# Antibody edits against the sulfur carrier subunit of molybdopterin synthase

The target was the sulfur carrier subunit of molybdopterin synthase from Gammaproteobacteria, a protein that delivers sulfur during molybdenum cofactor synthesis. The site spanned several strands, neighboring loops and the C-terminal tail.

Target sequence: MVQLQFFASIREALGVGDEQLELPEDVRTVMELRYWLQQRSANWDQALSGTNILTAINHELVQGDANITDGDEIAWFPPVTGG

Starting antibody Fv: VH: QVQLQESGPGLVKPSETLSLTCTVSGGSIDDEDDLLGWIRQPPGKGLEWIGSINYIGIRNYNPSLKSRVTISVDTSKNQFSLKMNSMTAADTAVYYCARHDGDDDDDDDDDNDIPLQYWGQGTLVTVSS VL: QSALTQPPSVSGAPGQRVAISCTGSSANIGAGYSVHWYQQLPRTAPKLLIYGNSKRPSGVPDRFSGSQSGTSASLVITGLQPEDEADYFCQSLDAENYSIVFGTGTKVTVL

Folding the sequences together gives this model.
């Protein structure tokens, strides 16, 4: 069971800010989870398809791909904005 | 007007943990699109970014320091802090807190733009036995 | 690369022009990230001098100007004055991990 969090323009596009999820059997990393979420609908695909989307695990920025552990909080957010 | 001030010990023994606090006045620490950072400067040398924490509480650390750095926020005191474990003489430096204010008035929509408009005065931390 | 490269020092007589280079790579300046510049007077904190490659905050004289091209940036000081004697640092972002990266610093000496 993991906690998903979506912020700023991603939250606005999806209409949700958080979700509890039991990971699918074949999802083990944040990049795999992002891809899996993108398959939900065209709206999810578009919301999570940007090249500037950042990922955090347990409030720390992920550099590259990372494994997911049961109980993790996983966030997607855009970088800082200029206004 | 936003102001930042570092506080903490000026002397730390080798192998011990540095703990610094930055107090923000004249503005809220949790403003949207803001970024709060720690930078250090060894005497006579250049600036090194240690890490930052953004408006949603996500930390980002200099990879070379990541294993021993923790940045945290206390919104009730309008403060953010730095802890750095396993200090050595090489960590002797002036430590600055700094802030990027994402709410600028120039209408530049470049999301890749993180100037640090606000800096504390700096605090010298000496690591000595 | 963890730092942007600057010349260690430049010098000029009062009234002259000096230029400070800031050399990055395709991973930072070359990825489209803006360059910011800081002036650090002796024994003081850095102060934002130029942001967004070429913009001046309120109170910064127009004799300071910035530019960016390719993977590099430049700070130019015209009409050099004694109070411009300071260290100057460039700053950008690193695309790999969205890290703040500073230049190595340039000491400007007014002769």
């Amino acid at each position: 069971m993991v906690q998903l969090q979506f912020f700023a323009s991603i939250r606005e596009a999806l209409g949700v800010g958080d979700e509890q999820l039991e990971l699918p059997e074949d999802v083990r990393t944040v990049m795999e989870l992002r891809y899996w979420l993108q398959q939900r609908s065209a709206n999810w695909d578009q919301a999570l398809s940007g090249t500037n989307i950042l990922t955090a695990i347990n409030h720390e920025l992920v550099q590259g791909d990372a494994n997911i552990t049961d109980g993790d909080e996983i966030a997607w957010f855009p970088p800082v904005t200029g206004g | 007007q936003v102001q930042l001030q570092e506080s903490g010990p000026g002397l730390v023994k080798p192998s011990e943990t540095l703990s610094l606090t930055c107090t923000v006045s004249g503005g809220s620490i949790d403003d949207e699109d803001d970024l709060l950072g720690w930078i250090r400067q060894p005497p006579g040398k250049g600036l090194e970014w240690i890490g930052s924490i953004n408006y949603i509480g996500i930390r980002n650390y200099n990879p070379s320091l990541k294993s021993r750095v923790t940045i945290s926020v206390d919104t009730s005191k309008n403060q953010f802090s730095l802890k750095m474990n396993s200090m050595t003489a090489a960590d002797t430096a002036v430590y600055y807190c700094a802030r990027h204010d994402g709410d600028d008035d120039d209408d530049d929509d470049d999301d890749n733009d993180i100037p640090l408009q606000y800096w504390g005065q700096g605090t010298l931390v000496t690591v000595s036995s | 690369q963890s730092a942007l490269t600057q010349p260690p020092s430049v010098s000029g007589a009062p009234g002259q022009r000096v230029a400070i280079s800031c050399t990055g790579s395709s991973a930072n300046i070359g990825a489209g990230y803006s360059v910011h510049w800081y002036q650090q007077l002796p024994r003081t904190a850095p102060k934002l001098l130029i942001y967004g490659n070429s913009k001046r905050p309120s109170g910064v004289p127009d004799r300071f100007s910035g530019s960016q091209s390719g993977t590099s940036a430049s700070l130019v000081i015209t009409g050099l004055q004694p109070e411009d004697e300071a260290d100057y640092f460039c700053q950008s972002l690193d695309a790999e991990n969205y890290s703040i990266v500073f230049g190595t610093g340039t000491k400007v000496t007014v002769l």

The target's strands contributed Phe7, Leu54, Ala56 and Phe77. Its loops supplied Ala8, His59, Glu60, Leu61 and Gln63, and its tail ran from Pro79 to Gly83. Binder residues are marked HC (heavy chain) or LC (light chain) and numbered sequentially along each chain. Unmarked residues belong to the target.

All structures, and every gain, loss or neutral effect, were computed rather than measured. Each candidate was built on and compared with the best design so far, called the baseline.

## The heavy-chain loops

HC R59L replaced a CDR-H2 arginine whose backbone was hydrogen-bonded to the backbones of target His59 and Leu61. The variant showed essentially unchanged predicted binding and was not kept. Leucine preserved those bonds and lay against Glu60, while HC Tyr61 lost its contact there and HC Tyr55 reached Val80. This position probably worked mainly through its backbone.

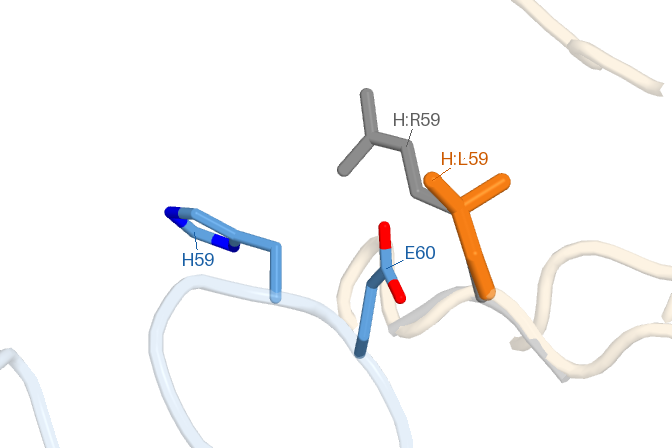
HC R59L is shown near target His59 and Glu60, with the old side chain in gray, the new one in orange and target residues in blue. These views use one predicted model apiece and draw its polar contacts as dashes; a bond that most other predictions lack is treated as absent in the text.

The next candidate combined HC I56Y, G57T, D105F and N112G. In CDR-H2, HC Ile56 had rested on Phe7 and Phe77, and HC Gly57 had grazed His59. In CDR-H3, HC Asp105 had no lasting contact, and HC Asn112 only brushed Asn52. With these edits applied, predicted binding was enhanced, and the candidate became the baseline.

HC Tyr56 lay against Phe7, as HC Ile58 now did, and HC Thr57 hydrogen-bonded to His59. HC Phe105 covered Gly82 and Gly83, and HC Gly112 paired its backbone with that of Val80, although HC Asn60 lost a hydrogen bond to Gln63. Threonine offers a hydroxyl to histidine, and glycine may have let the loop approach the tail, but no single edit could be credited.

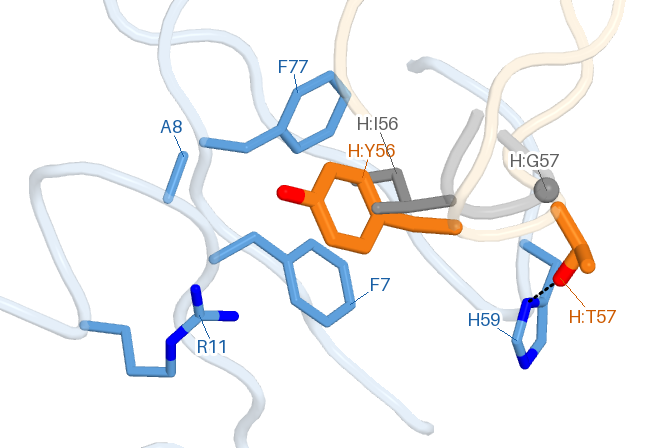
HC I56Y and G57T are shown with target Phe7, Ala8, Arg11, His59 and Phe77.

HC R59Y, N60G, D110G and D111Y were made together. HC Arg59 had paired with the backbones of His59 and Leu61, and HC Asn60 had leaned on Leu61. HC Asp110 had lightly touched Gly82 and Gly83, and HC Asp111 had grazed Val80. Against the baseline, predicted binding was judged far worse, and the edits were dropped. The binder could not be placed reliably on the target, so there were no contacts from which to explain the loss.

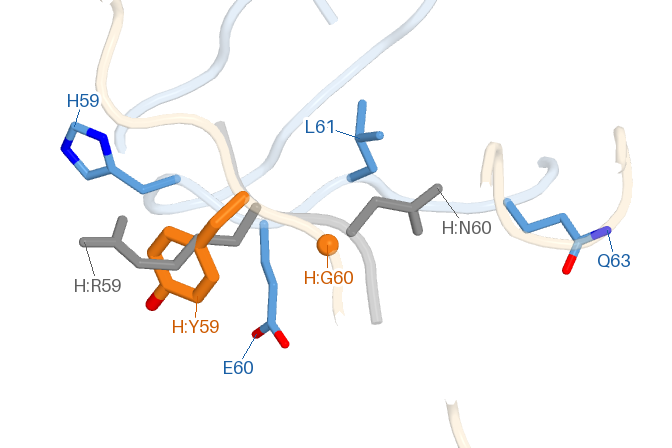
HC R59Y and N60G are shown with target His59, Glu60, Leu61 and Gln63.

HC F105L exchanged the ring covering Gly82 and Gly83 for a smaller aliphatic group. In the prediction this was a non-event for binding, and the baseline stood. Leucine made no persistent contact, which suggested that the ring's contacts had been worth little.

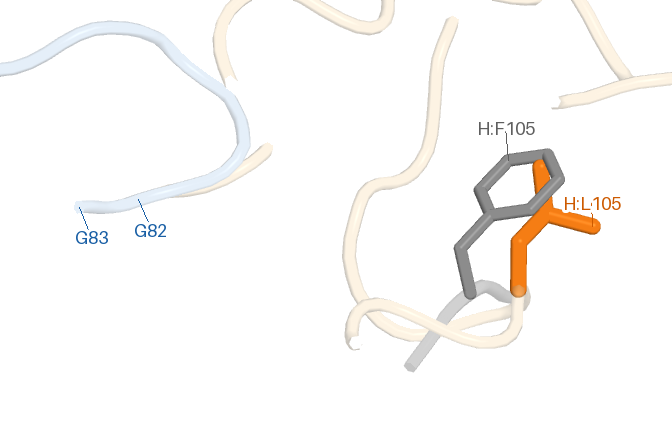
HC F105L is shown with target Gly82 and Gly83.

Another candidate carried HC E32D, D33S, Y56W and T57N. In CDR-H1, HC Glu32 had formed a salt bridge with Arg11, and HC Asp33 had skimmed Val80 and Thr81. HC Tyr56 and HC Thr57 had engaged Phe7 and His59, respectively. The computed effect was unfavorable for binding, and the set was discarded.

HC Trp56 reached Phe7 and Ala8, HC Asn57 bonded to His59 through its own backbone, and HC Ser33 remained peripheral. The Arg11 salt bridge disappeared, as did the contact of HC Ile58 with Phe7, though HC Lys66 gained a salt bridge to Glu60. The shorter aspartate may have been unable to reach Arg11, but the four effects were not separated.

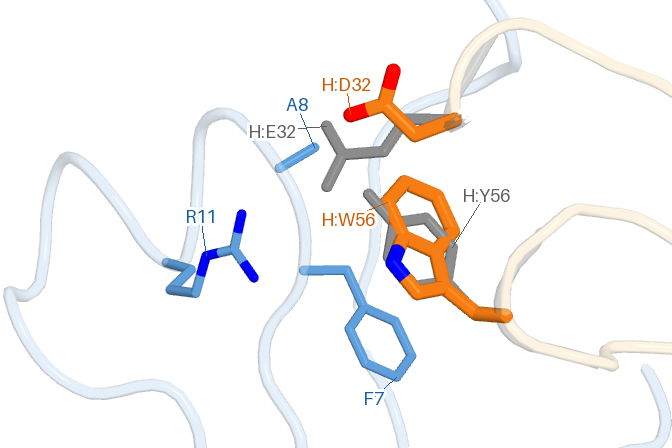
HC Y56W and E32D are shown with target Phe7, Ala8 and Arg11.

## The acidic stretch of CDR-H3

HC D109T removed a charge from a residue with no stable target contact. Modelled binding was about the same, so the edit was not retained. Threonine also stayed clear of the target. Elsewhere, HC Lys66 gained a salt bridge to Glu60 and LC Asn97 lost its packing against Gln63, with no evident net effect.

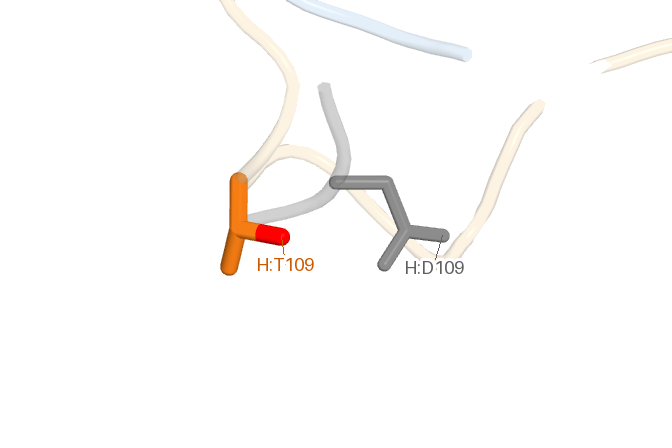
HC D109T is shown, with no target residue near enough to draw.

HC D107S altered an aspartate that had only grazed Thr81. This variant showed predicted binding similar to the baseline and was set aside. Serine brushed Gly83, and HC Ile114 settled against Val80. The charge at this position appeared dispensable.

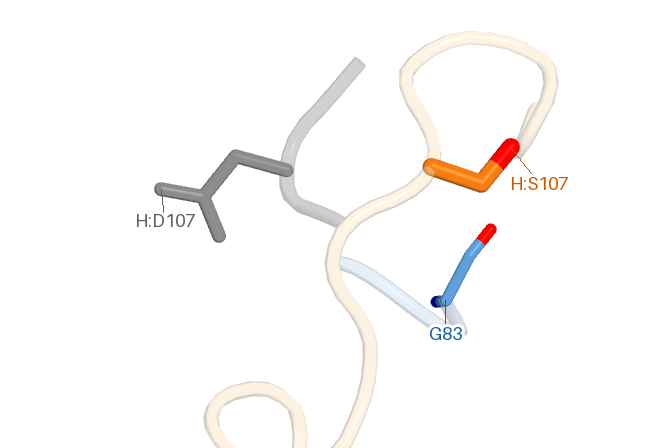
HC D107S is shown with target Gly83, with the old binder superimposed on the new pose.

## The Phe7 patch and the terminal glycines

HC Y56N put a small amide in place of the ring lying against Phe7. With it applied, predicted binding was reduced, and tyrosine stayed. Asparagine held no steady contact. HC Tyr55 came onto Phe7 and Ala8, and HC Asn54 onto Val80, while HC Ile58 lost His59 and Leu61. Removing the ring seemed to shift CDR-H2 on the target.

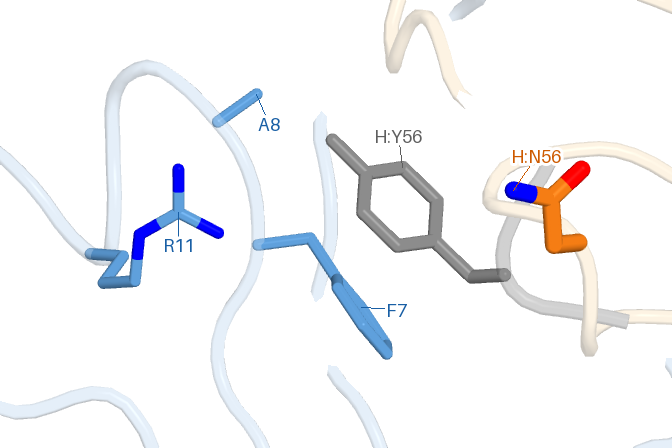
HC Y56N is shown with target Phe7, Ala8 and Arg11.

HC Y56T replaced the same Phe7 partner with a short, branched side chain. This was a predicted loss for binding and was not adopted. Threonine failed to engage the target, the neighboring contacts rearranged as they had with asparagine, and HC Thr57 also lost its bond to His59. Both results suggested that small polar residues lacked the reach and hydrophobic surface to seat the loop on Phe7.

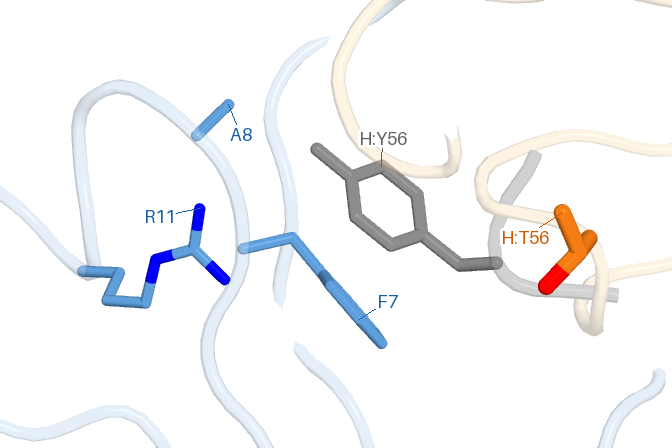
HC Y56T is shown with target Phe7, Ala8 and Arg11.

HC F105Q substituted a polar side chain for the ring over Gly82 and Gly83. The computed effect was neutral for binding, leaving the baseline in place. Glutamine made no lasting contact, and the salt bridge between HC Lys66 and Glu60 appeared. As with leucine, the ring seemed unnecessary.

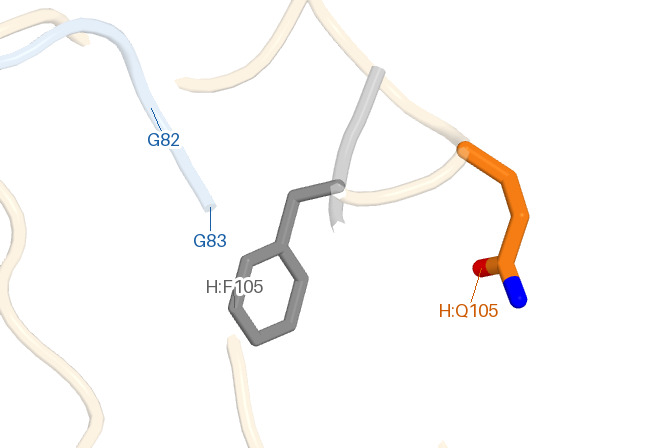
HC F105Q is shown with target Gly82 and Gly83.

HC D103G removed a CDR-H3 side chain that had no regular partner on the target. Predicted binding improved, and the edit entered the baseline. The glycine made no steady contact in this model, but HC Asp110 gained a backbone-to-backbone hydrogen bond with Gly82, and HC Asp113 packed against the same residue. Greater backbone freedom, or less crowding of negative charge, may have let the loop fit the tail more closely.

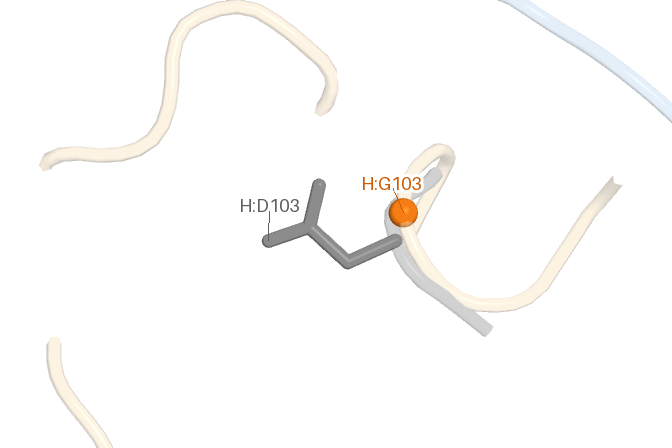
HC D103G is shown, with no target residue close enough to include.

## The light chain and the surroundings of the tail

LC N97I changed a CDR-L3 asparagine whose backbone hydrogen-bonded to Gln63. The variant showed poorer predicted binding and was rejected. Isoleucine kept that bond and added packing against Gln63, so the contacts did not explain the result.

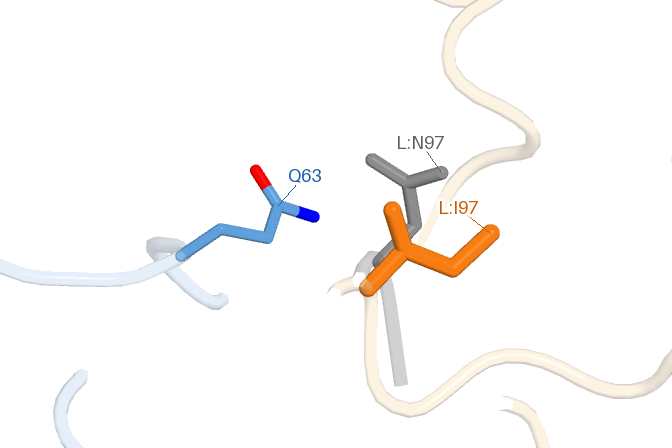
LC N97I is shown with target Gln63.

HC D34Y, F105D and P115E were combined with LC Y33E. HC Asp34 had grazed Val80, HC Phe105 had covered Gly82 and Gly83, and HC Pro115 had rested on Gly83. LC Tyr33 had no stable contact. With the four edits applied, modelled binding was enhanced, and all were carried forward.

HC Glu115 kept the packing against Gly83 and added a hydrogen bond to its backbone. HC Tyr34 stayed marginal, and neither HC Asp105 nor LC Glu33 engaged the target. The unedited HC Asp33 now met Val80 and hydrogen-bonded to the side chain and backbone of Thr81, while HC Asp113 left Gly82. The added bonds to the tail plausibly helped, although no edit was isolated.

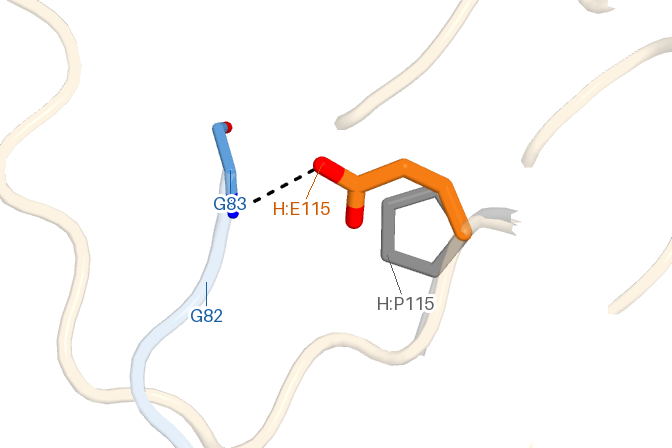
HC P115E is shown with target Gly82 and Gly83.

LC Y51R replaced a framework tyrosine that lay against Gly83. Compared with the baseline, its predicted binding was judged better, and it became the new baseline. Arginine retained the packing and hydrogen-bonded to the Gly83 backbone, although HC Asp33 and HC Ile114 lost contact with Val80. Because Gly83 ends the chain, a positively charged donor probably suited its terminal carboxylate.

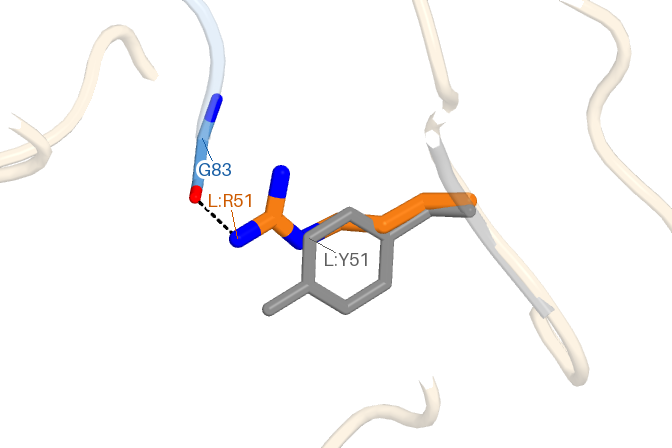
LC Y51R is shown with target Gly83.

## Heavy-chain positions beside Val80 and Leu61

HC D113T changed an aspartate that only skimmed Val80 and Thr81. It was a large predicted loss for binding and was discarded. Threonine remained at the fringe of the tail, and LC Tyr98 gained Pro79. However, HC Gly112 lost its backbone bond to Val80, HC His100 came off Val80, and HC Asp110 no longer packed against Gly82. The aspartate may therefore have supported the shape of CDR-H3.

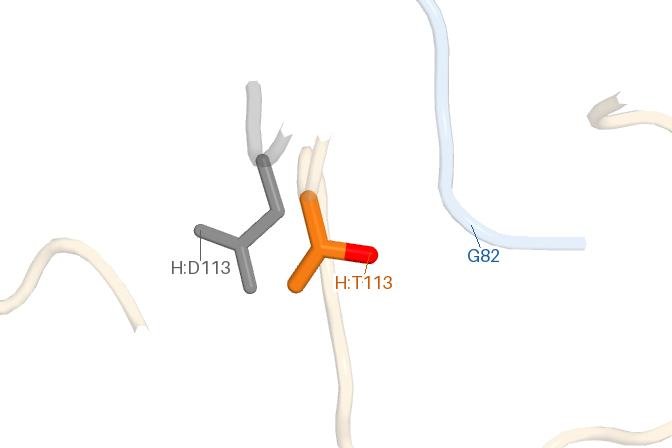
HC D113T is shown with target Gly82.

HC N60D placed a negative charge on the residue leaning against Leu61, with little change in size. The computed effect was strongly unfavorable for binding, and asparagine was retained. Aspartate still touched Leu61, but HC Asp33 lost its hydrogen bonds and packing with Thr81. New contacts from HC Asn54 to Val80 and LC Tyr98 to Pro79 did not compensate. Repulsion from target Glu60 may have shifted the binder, though the contacts did not establish this.

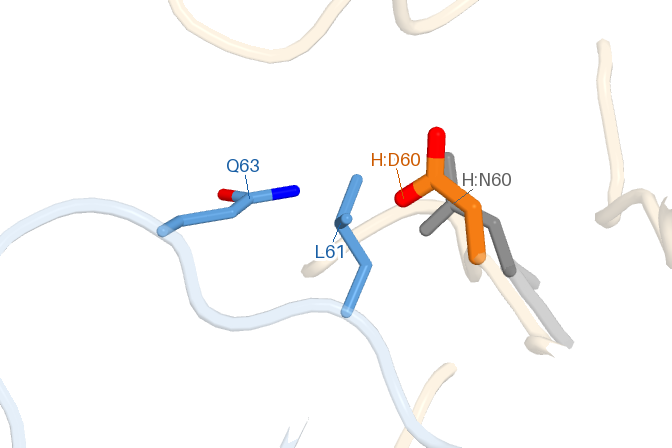
HC N60D is shown with target Leu61 and Gln63.

## The whole interface

The best design was the baseline established by LC Y51R. It carried HC D34Y, I56Y, G57T, D103G, N112G and P115E, with LC Y33E and Y51R, while HC position 105 had returned to aspartate. Its predicted binding was far better than that of the starting antibody, and its interface was modelled with confidence.

Final design: VH: QVQLQESGPGLVKPSETLSLTCTVSGGSIDDEDYLLGWIRQPPGKGLEWIGSINYYTIRNYNPSLKSRVTISVDTSKNQFSLKMNSMTAADTAVYYCARHDGGDDDDDDDDGDIELQYWGQGTLVTVSS VL: QSALTQPPSVSGAPGQRVAISCTGSSANIGAGESVHWYQQLPRTAPKLLIRGNSKRPSGVPDRFSGSQSGTSASLVITGLQPEDEADYFCQSLDAENYSIVFGTGTKVTVL

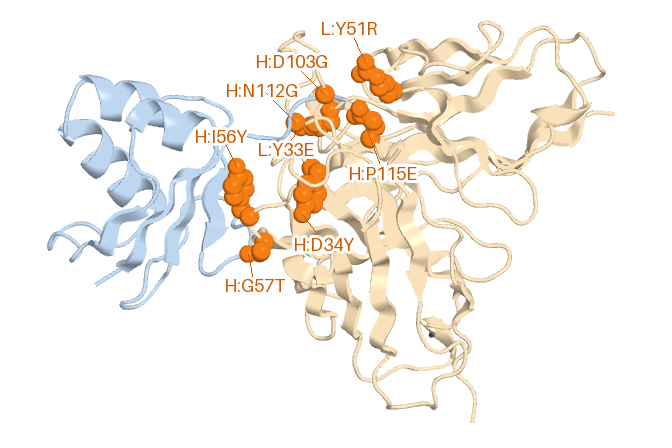
The final complex is shown with the target in pale blue, the binder in pale orange and side chains that differ from the start as orange spheres.

On the body of the target, the predictions favored tyrosine at HC 56 against Phe7 and a hydrogen-bonding threonine at HC 57 beside His59. The hydrophobic HC Ile58, never varied, lay among Ala56, Leu61 and Phe77. HC 59 supplied backbone bonds with either arginine or leucine, and HC 60 did better as a neutral amide than as an acid. HC Lys66 paired with Glu60, and LC Tyr98 covered Leu54 and Leu61.

Along the tail, the predictions favored hydrogen bonds to the exposed backbone. In the final model these came from glycines at HC 103 and 112, from HC Asp33, HC His100, HC Asp110 and HC Glu115, and from arginine at LC 51. HC 105, 107 and 109 tolerated the substitutions tried. The predictions argued against small polar residues at HC 56, aspartate at HC 60, isoleucine at LC 97 and threonine in place of HC Asp113, which appeared to matter despite scarcely touching the target.